# Side-chain substitutions in a minibinder against a PspA-associated domain

The target was a PspA-associated domain-containing protein from Streptomycetaceae.

Target sequence: MIMRILGEGQYEVDDVHVGRLGELDAALRSAAASGNDEECVVGLRALLDAVRDLGTPLPDDAPTPQDVMLPDEGTSRRHVREMQELLADEGVIPGR

Starting minibinder: SKSPEELEKEINDLLAELKKAPEEEHAKILIKIARAVNQMKDAKKLAGLLAKAKKVMEEAKVMKKFQETVIFVFEKQLRKIKAAAQ

Computed backbone of the complex, before any changes:
Amino acid sequence: MIMRILGEGQYEVDDVHVGRLGELDAALRSAAASGNDEECVVGLRALLDAVRDLGTPLPDDAPTPQDVMLPDEGTSRRHVREMQELLADEGVIPGR
Amino acid sequence: SKSPEELEKEINDLLAELKKAPEEEHAKILIKIARAVNQMKDAKKLAGLLAKAKKVMEEAKVMKKFQETVIFVFEKQLRKIKAAAQ
């Protein structure tokens, strides 16, 4: 699975890790929906740290299309919700 | 369900609205564009609309993060159309 962190780059993530990332994505979506800023910041950082740790960086010009796009740490809670709404089901990490 | 021609007109109208909209309205308009893009079944029309959307978003000073997200939505739908045509 190819995941892009907005403004950073792309990572190839082995499918064995997608379930764990999906749990972190769900927690971030819940925090963003609840309006809890601290939970959203912590949840986003946890998700992005896991992607960076479990994934293998790809060159910016990698030919493989992105499967998932993720916001970066500089994205406010409001913009996270708006980006998730733009992506609809296409932006959800399939761990569920 | 809307025809490719109806969807193309809808997206063009929304792009025209985006050019005039203040920053705080950008996300709302872009979400409507994304929903119409997800229904498009004509790859040639969608590719042309992507090129136009890139120019309009840059001219309207849409946040870079939203521009990248919208481009991803277009490109993913184009891949879906190609896969369905096989």
């Amino acid at each position: 699975m190819i995941m892009r962190i907005l403004g950073e780059g792309q990572y190839e993530v082995d499918d064995v890790h997608v379930g764990r990332l999906g749990e972190l994505d769900a927690a971030l979506r819940s925090a963003a929906a609840s309006g809890n800023d601290e939970e959203c910041v912590v949840g986003l950082r946890a998700l992005l740290d896991a992607v960076r740790d479990l994934g293998t960086p790809l060159p910016d010009d990698a030919p493989t299309p992105q499967d998932v796009m993720l916001p970066d740490e500089g994205t406010s809670r409001r913009h996270v919700r708006e980006m998730q709404e733009l992506l609809a089901d296409e932006g959800v990490i399939p761990g569920r | 369900s809307k025809s490719p021609e109806e969807l193309e007109k809808e997206i063009n109208d929304l792009l025209a609205e985006l050019k005039k909209a203040p920053e705080e309205e950008h996300a709302k308009i872009l979400i409507k564009i994304a929903r119409a893009v997800n229904q498009m079944k004509d790859a040639k029309k969608l590719a042309g609309l992507l090129a136009k959307a890139k120019k309009v978003m840059e001219e309207a000073k849409v946040m870079k993060k939203f521009q990248e997200t919208v481009i991803f939505v277009f490109e993913k739908q184009l891949r879906k159309i190609k896969a369905a045509a096989q």

Nothing here was measured: every structure and every effect on binding is a prediction.

## K80→E

The predicted outcome of K80→E was a loss of binding. On the binder's fourth helix, K80 had formed a salt bridge with target E90. Glutamate put two negative charges together, and binder R35 and K76 also lost hydrogen bonds to the target backbone. Repulsion was the likely cause, and the starting design remained the parent sequence, our best so far.

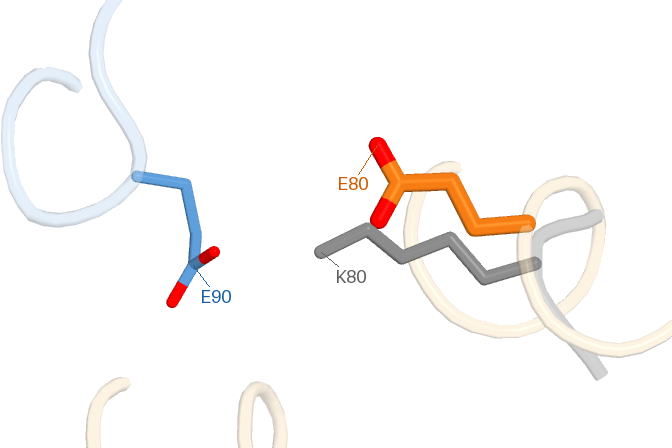
K80→E is shown beside target E90, with the old side chain gray, the new one orange and the target blue. The close-ups each come from a single predicted structure, whose polar contacts are dashed; a bond that most other predictions lack is treated as absent in the text.

## A27→R

With A27→R in place, the modelled binder fell far short of the parent sequence. This alanine, on helix 2, had rested against target E82. You might expect arginine to pair with that glutamate, but the variant could not be placed reliably on the target. Perhaps the long side chain had no room.

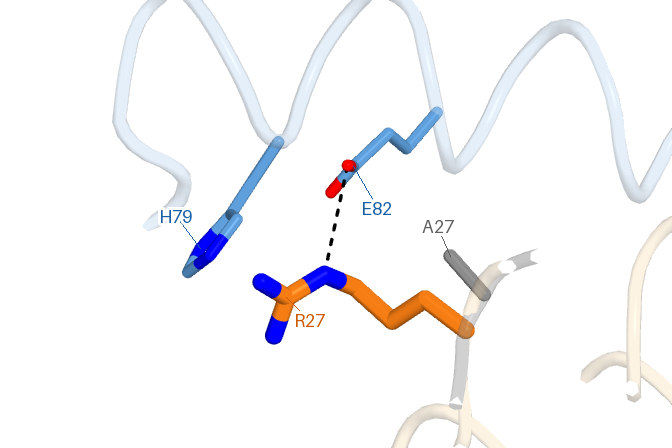
A27→R is shown with target H79 and E82.

## M63→L

We could label M63→L affinity-enhancing, as predicted. The methionine, in a binder loop, had leaned against target H79, whereas leucine only grazed it. Leucine is shorter and less flexible, but the contacts did not explain the gain. This variant became the parent sequence.

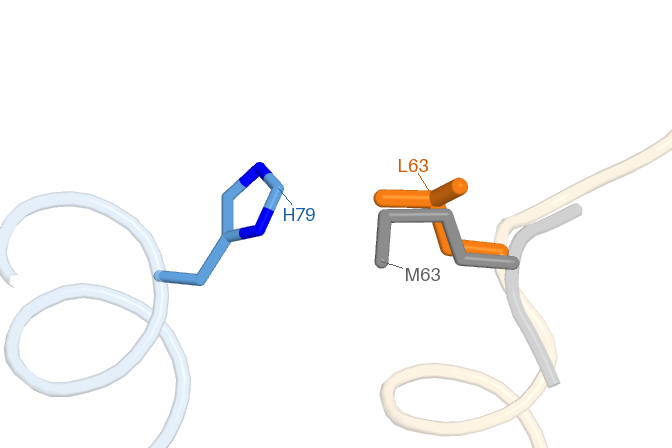
M63→L is shown beside target H79.

## R35→K

What R35→K did to predicted binding was weaken it. In this parent sequence, the helix 2 arginine had no stable partner, and lysine merely brushed target E85. Those contacts left the loss unexplained, though keeping the positive charge was apparently not enough.

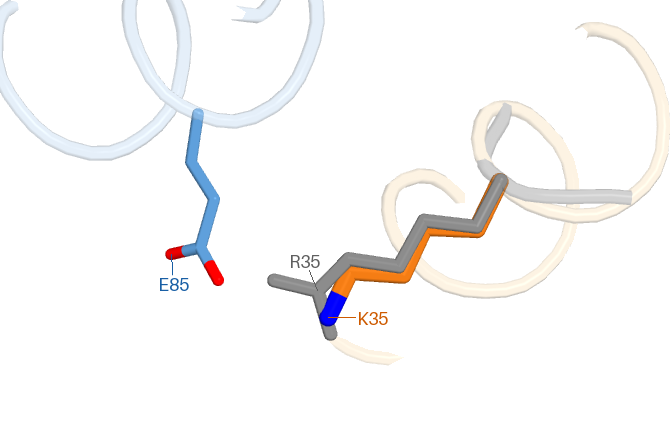
R35→K is shown beside target E85.

## D13→E

Per the model, binding after D13→E moved neither up nor down. Neither acid made a lasting contact with the target from this spot on helix 1, so a longer side chain with the same charge presumably mattered little. Aspartate stayed.

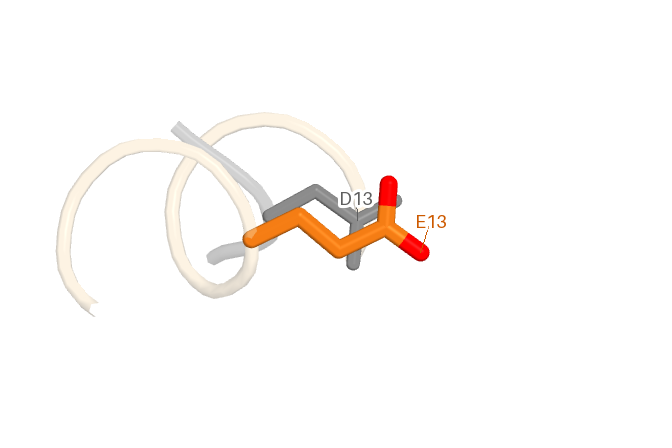
D13→E is shown with no target residue near enough to draw.

## F72→Y

When F72→Y went in, what we got was a steep decline in predicted binding. From helix 4, phenylalanine had nestled among target Q66, D67, V68, M69, L87 and G91. Tyrosine added only a hydroxyl, yet the binder's position became uncertain. That suggested a snug site with little tolerance for an extra polar group.

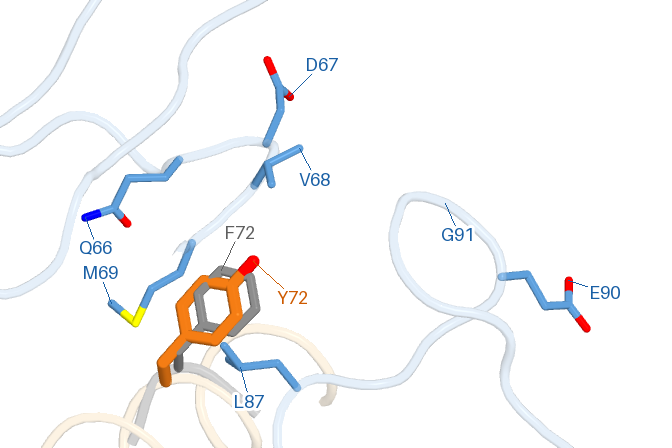
F72→Y is shown among target Q66, D67, V68, M69, L87, E90 and G91.

## R79→K

The computed outcome of R79→K was a gain in binding. On helix 4, arginine had touched target P65 and hydrogen-bonded to the backbone of target Q66. Lysine kept only the proline contact, so that bond seemed dispensable, although its loss did not explain the gain. R79→K joined M63→L in the parent sequence.

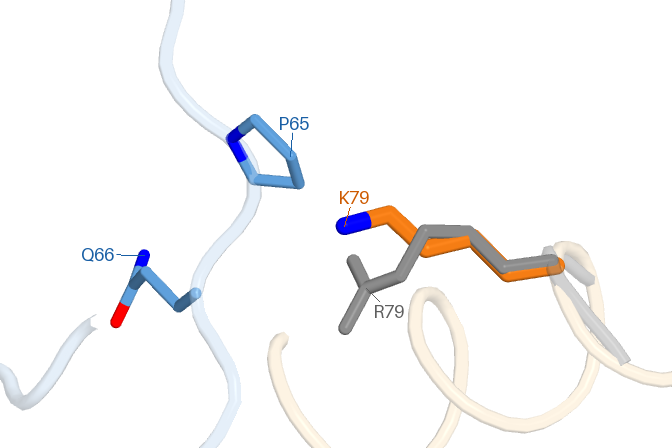
R79→K is shown with target P65 and Q66.

## F72→M

With F72→M in place, the binder was predicted to trail the parent sequence badly. The ring had contacted target Q66 through M69 and L87; methionine instead met target D60, with the binder docked differently. A flexible hydrophobic chain apparently could not stand in for a flat, rigid ring.

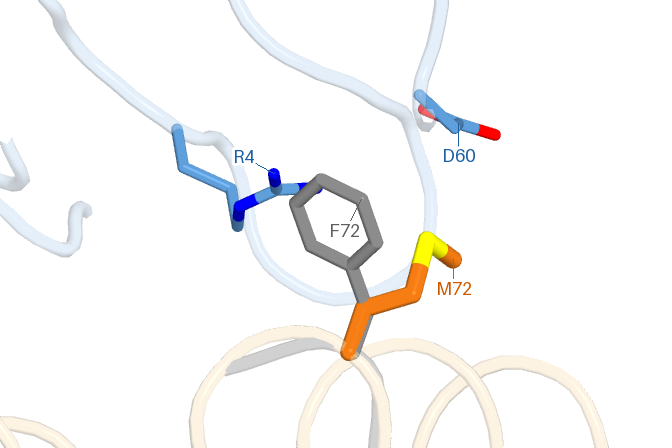
F72→M is shown with target R4 and D60, the old binder overlaid on the new pose.

## F72→V

The prediction marked F72→V as strongly affinity-reducing. Again the binder shifted, and the new residue lay against target D60 instead of the ring's usual partners. Valine was probably too short to fill the original site.

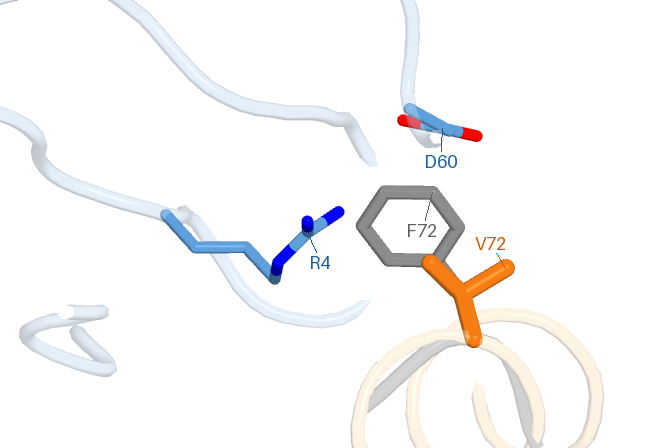
F72→V is shown with target R4 and D60, the old binder overlaid on the new pose.

## A34→Y

What A34→Y did to modelled binding was weaken it severely. Alanine on helix 2 had sat against target L86, and with tyrosine no dependable arrangement emerged. A space that suited a methyl group probably could not take an aromatic ring.

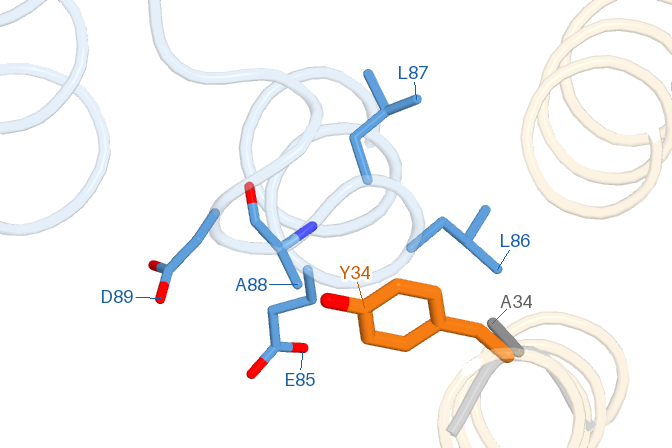
A34→Y is overlaid on the earlier pose, beside target E85 through D89.

## T69→V

Per the model, binding after T69→V held about level. Threonine on helix 4 had contacted target L86 and L87. Valine, similar in shape but nonpolar, kept both and added target M69 and M83, while binder K65 also reached M83. More contacts brought no clear benefit, so threonine stayed.

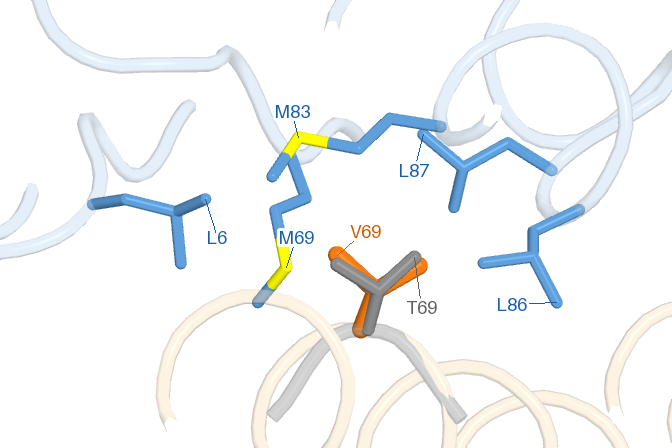
T69→V is shown with target L6, M69, M83, L86 and L87.

## V70→W

Introducing V70→W gave us a sharp decline in predicted binding. This helix 4 valine had only skimmed target L86, and tryptophan left the docking unresolved. A light contact, it seemed, did not mean there was room for so large a side chain.

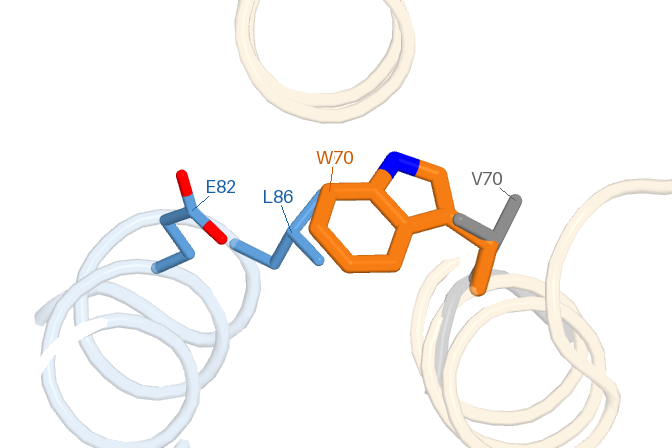
V70→W is overlaid on the earlier pose, with target E82 and L86.

## F72→S

The predicted outcome of F72→S was a large loss of binding. The ring's contacts around target V68, M69 and L87 gave way to a hydrogen bond with target R4 in another binding arrangement. Small, polar serine presumably could not replace the buried nonpolar surface.

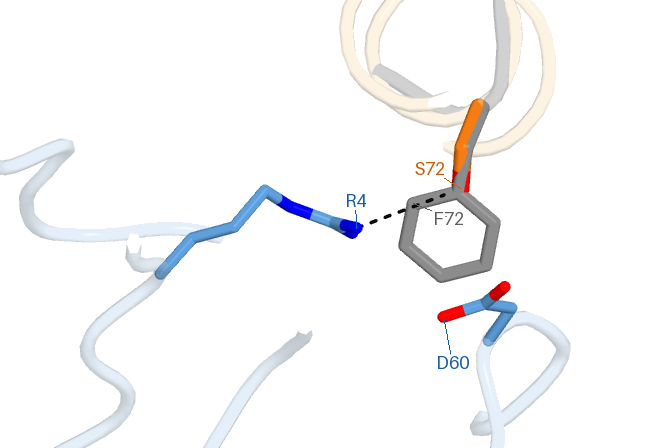
F72→S is shown with target R4 and D60, the old binder overlaid on the new pose.

## V73→Y

With V73→Y in place, the modelled binder greatly underperformed the parent sequence. Valine on helix 4 had made a hydrophobic contact with target L87, but the tyrosine variant found no convincing fit. Crowding beside that leucine was a plausible reason.

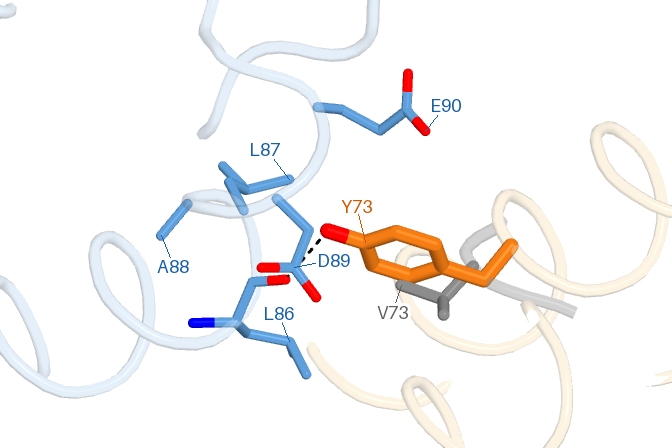
V73→Y is shown with target L86 through E90.

## R35→Y

The computed verdict on R35→Y was strongly affinity-reducing. In the current parent sequence, arginine donated a hydrogen bond to the backbone of target E85. Tyrosine instead lay against target L86, L87 and E90, and the binder sat differently. Since lysine had also fallen short, arginine's reach and multiple hydrogen-bond donors may have mattered.

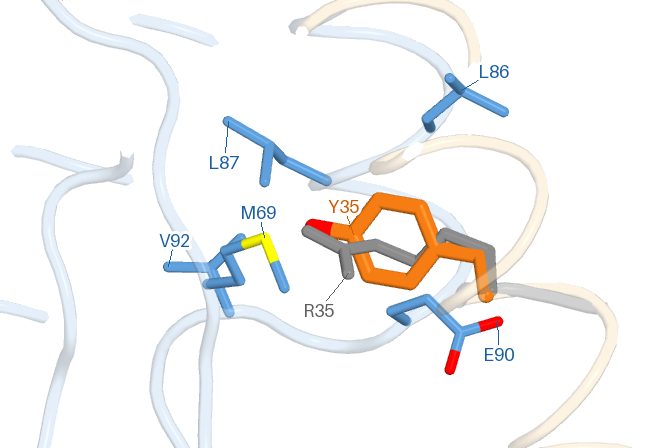
R35→Y is shown with target M69, L86, L87, E90 and V92, the old binder overlaid on the new pose.

## I31→W

What I31→W did to predicted binding was weaken it greatly. Isoleucine on helix 2 had fitted against target E85 and L86; with tryptophan, the complex could not be modelled with confidence. Both residues are hydrophobic, so size or shape was the likelier problem.

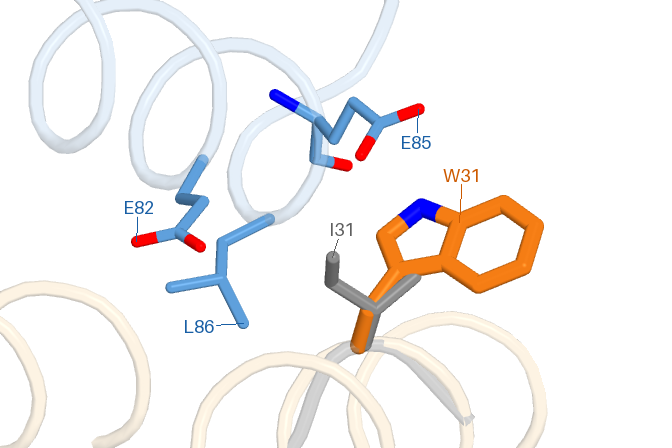
I31→W is overlaid on the earlier pose, with target E82, E85 and L86.

## K79→I

Per the model, binding after K79→I moved upward. Lysine had rested on target P65, which isoleucine only just reached. Meanwhile, binder K76 traded its hydrogen bonds to the backbone of target D67 and E90 for one to the backbone of Q66. That rearrangement may have helped, though the contacts did not settle the cause. The substitution was carried forward.

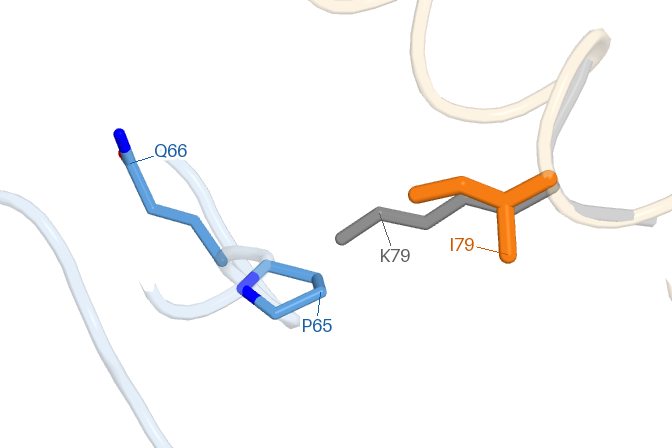
K79→I is shown with target P65 and Q66.

## D13→E

Introducing D13→E into this newer parent sequence gave no real shift in predicted binding. Position 13 still had no steady partner with either acid. Binder K65 lost its contact with target L6 at no evident cost, and aspartate again stayed.

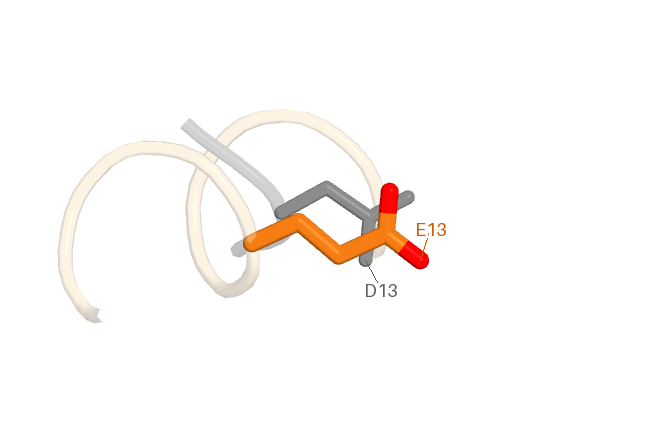
D13→E is shown with no target residue close enough to appear.

## I31→S

The computed outcome of I31→S was a major loss of binding. Without isoleucine against target E85 and L86, the binder had no well-defined placement. Serine likely offered too little nonpolar surface, where tryptophan had brought too much bulk.

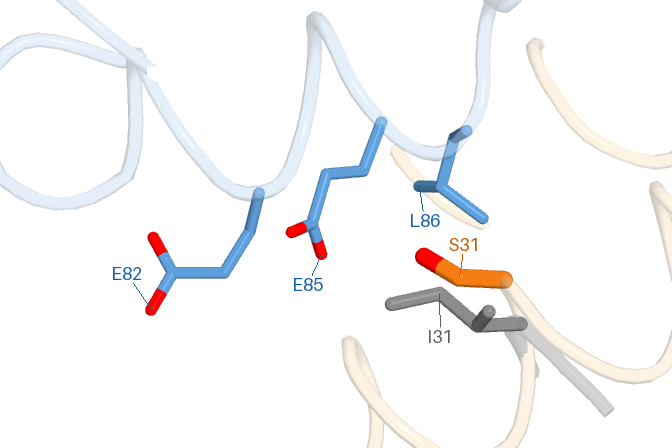
I31→S is shown with target E82, E85 and L86.

## M63→L + R79→I

The best design carried M63→L + R79→I, the latter reached by way of lysine. It was predicted to bind far better than the starting design, with a confidently modelled interface.

Final sequence: SKSPEELEKEINDLLAELKKAPEEEHAKILIKIARAVNQMKDAKKLAGLLAKAKKVMEEAKVLKKFQETVIFVFEKQLIKIKAAAQ

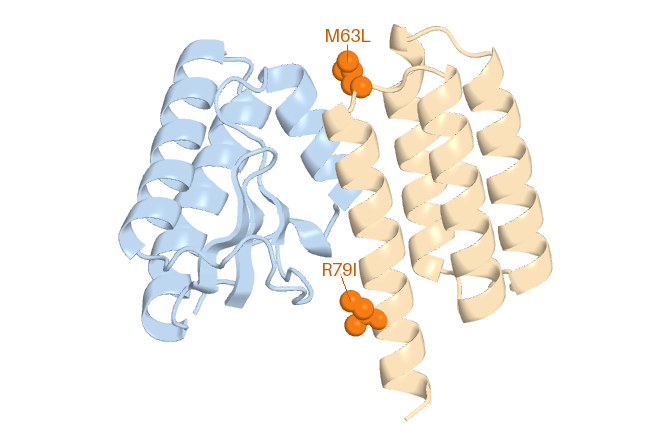
The final complex is shown with the target pale blue, the binder pale orange and the side chains from M63→L + R79→I as orange spheres.

So what does this target want? The predictions favored a closely fitted, largely nonpolar core on binder helices 2 and 4, centered on target L86 and L87. Binder F72 sat among target Q66, V68, M69 and L87, and no replacement tried came close to it. Around it, the preference was for isoleucine at 31, alanine at 27 and 34, valine at 70 and 73, and threonine or valine at 69. Binder F66 covered target H79, E82, M83 and L86, but was never varied.

Among the binder's polar contacts, the predictions favored arginine at 35, bonding to the backbone of target E85 and L86, and lysine at 80, pairing with target E90. Binder K76 also paired with E90, binder K65 with target D72, and binder E68 touched target L6, though these positions went untested. The gains came at the edges, from leucine at 63 and isoleucine at 79, neither of which made much contact.

On these predictions, you would avoid a negative charge facing target E90, bulky residues in place of the compact ones around the core, a small polar residue at binder position 31, and giving up binder R35 or F72.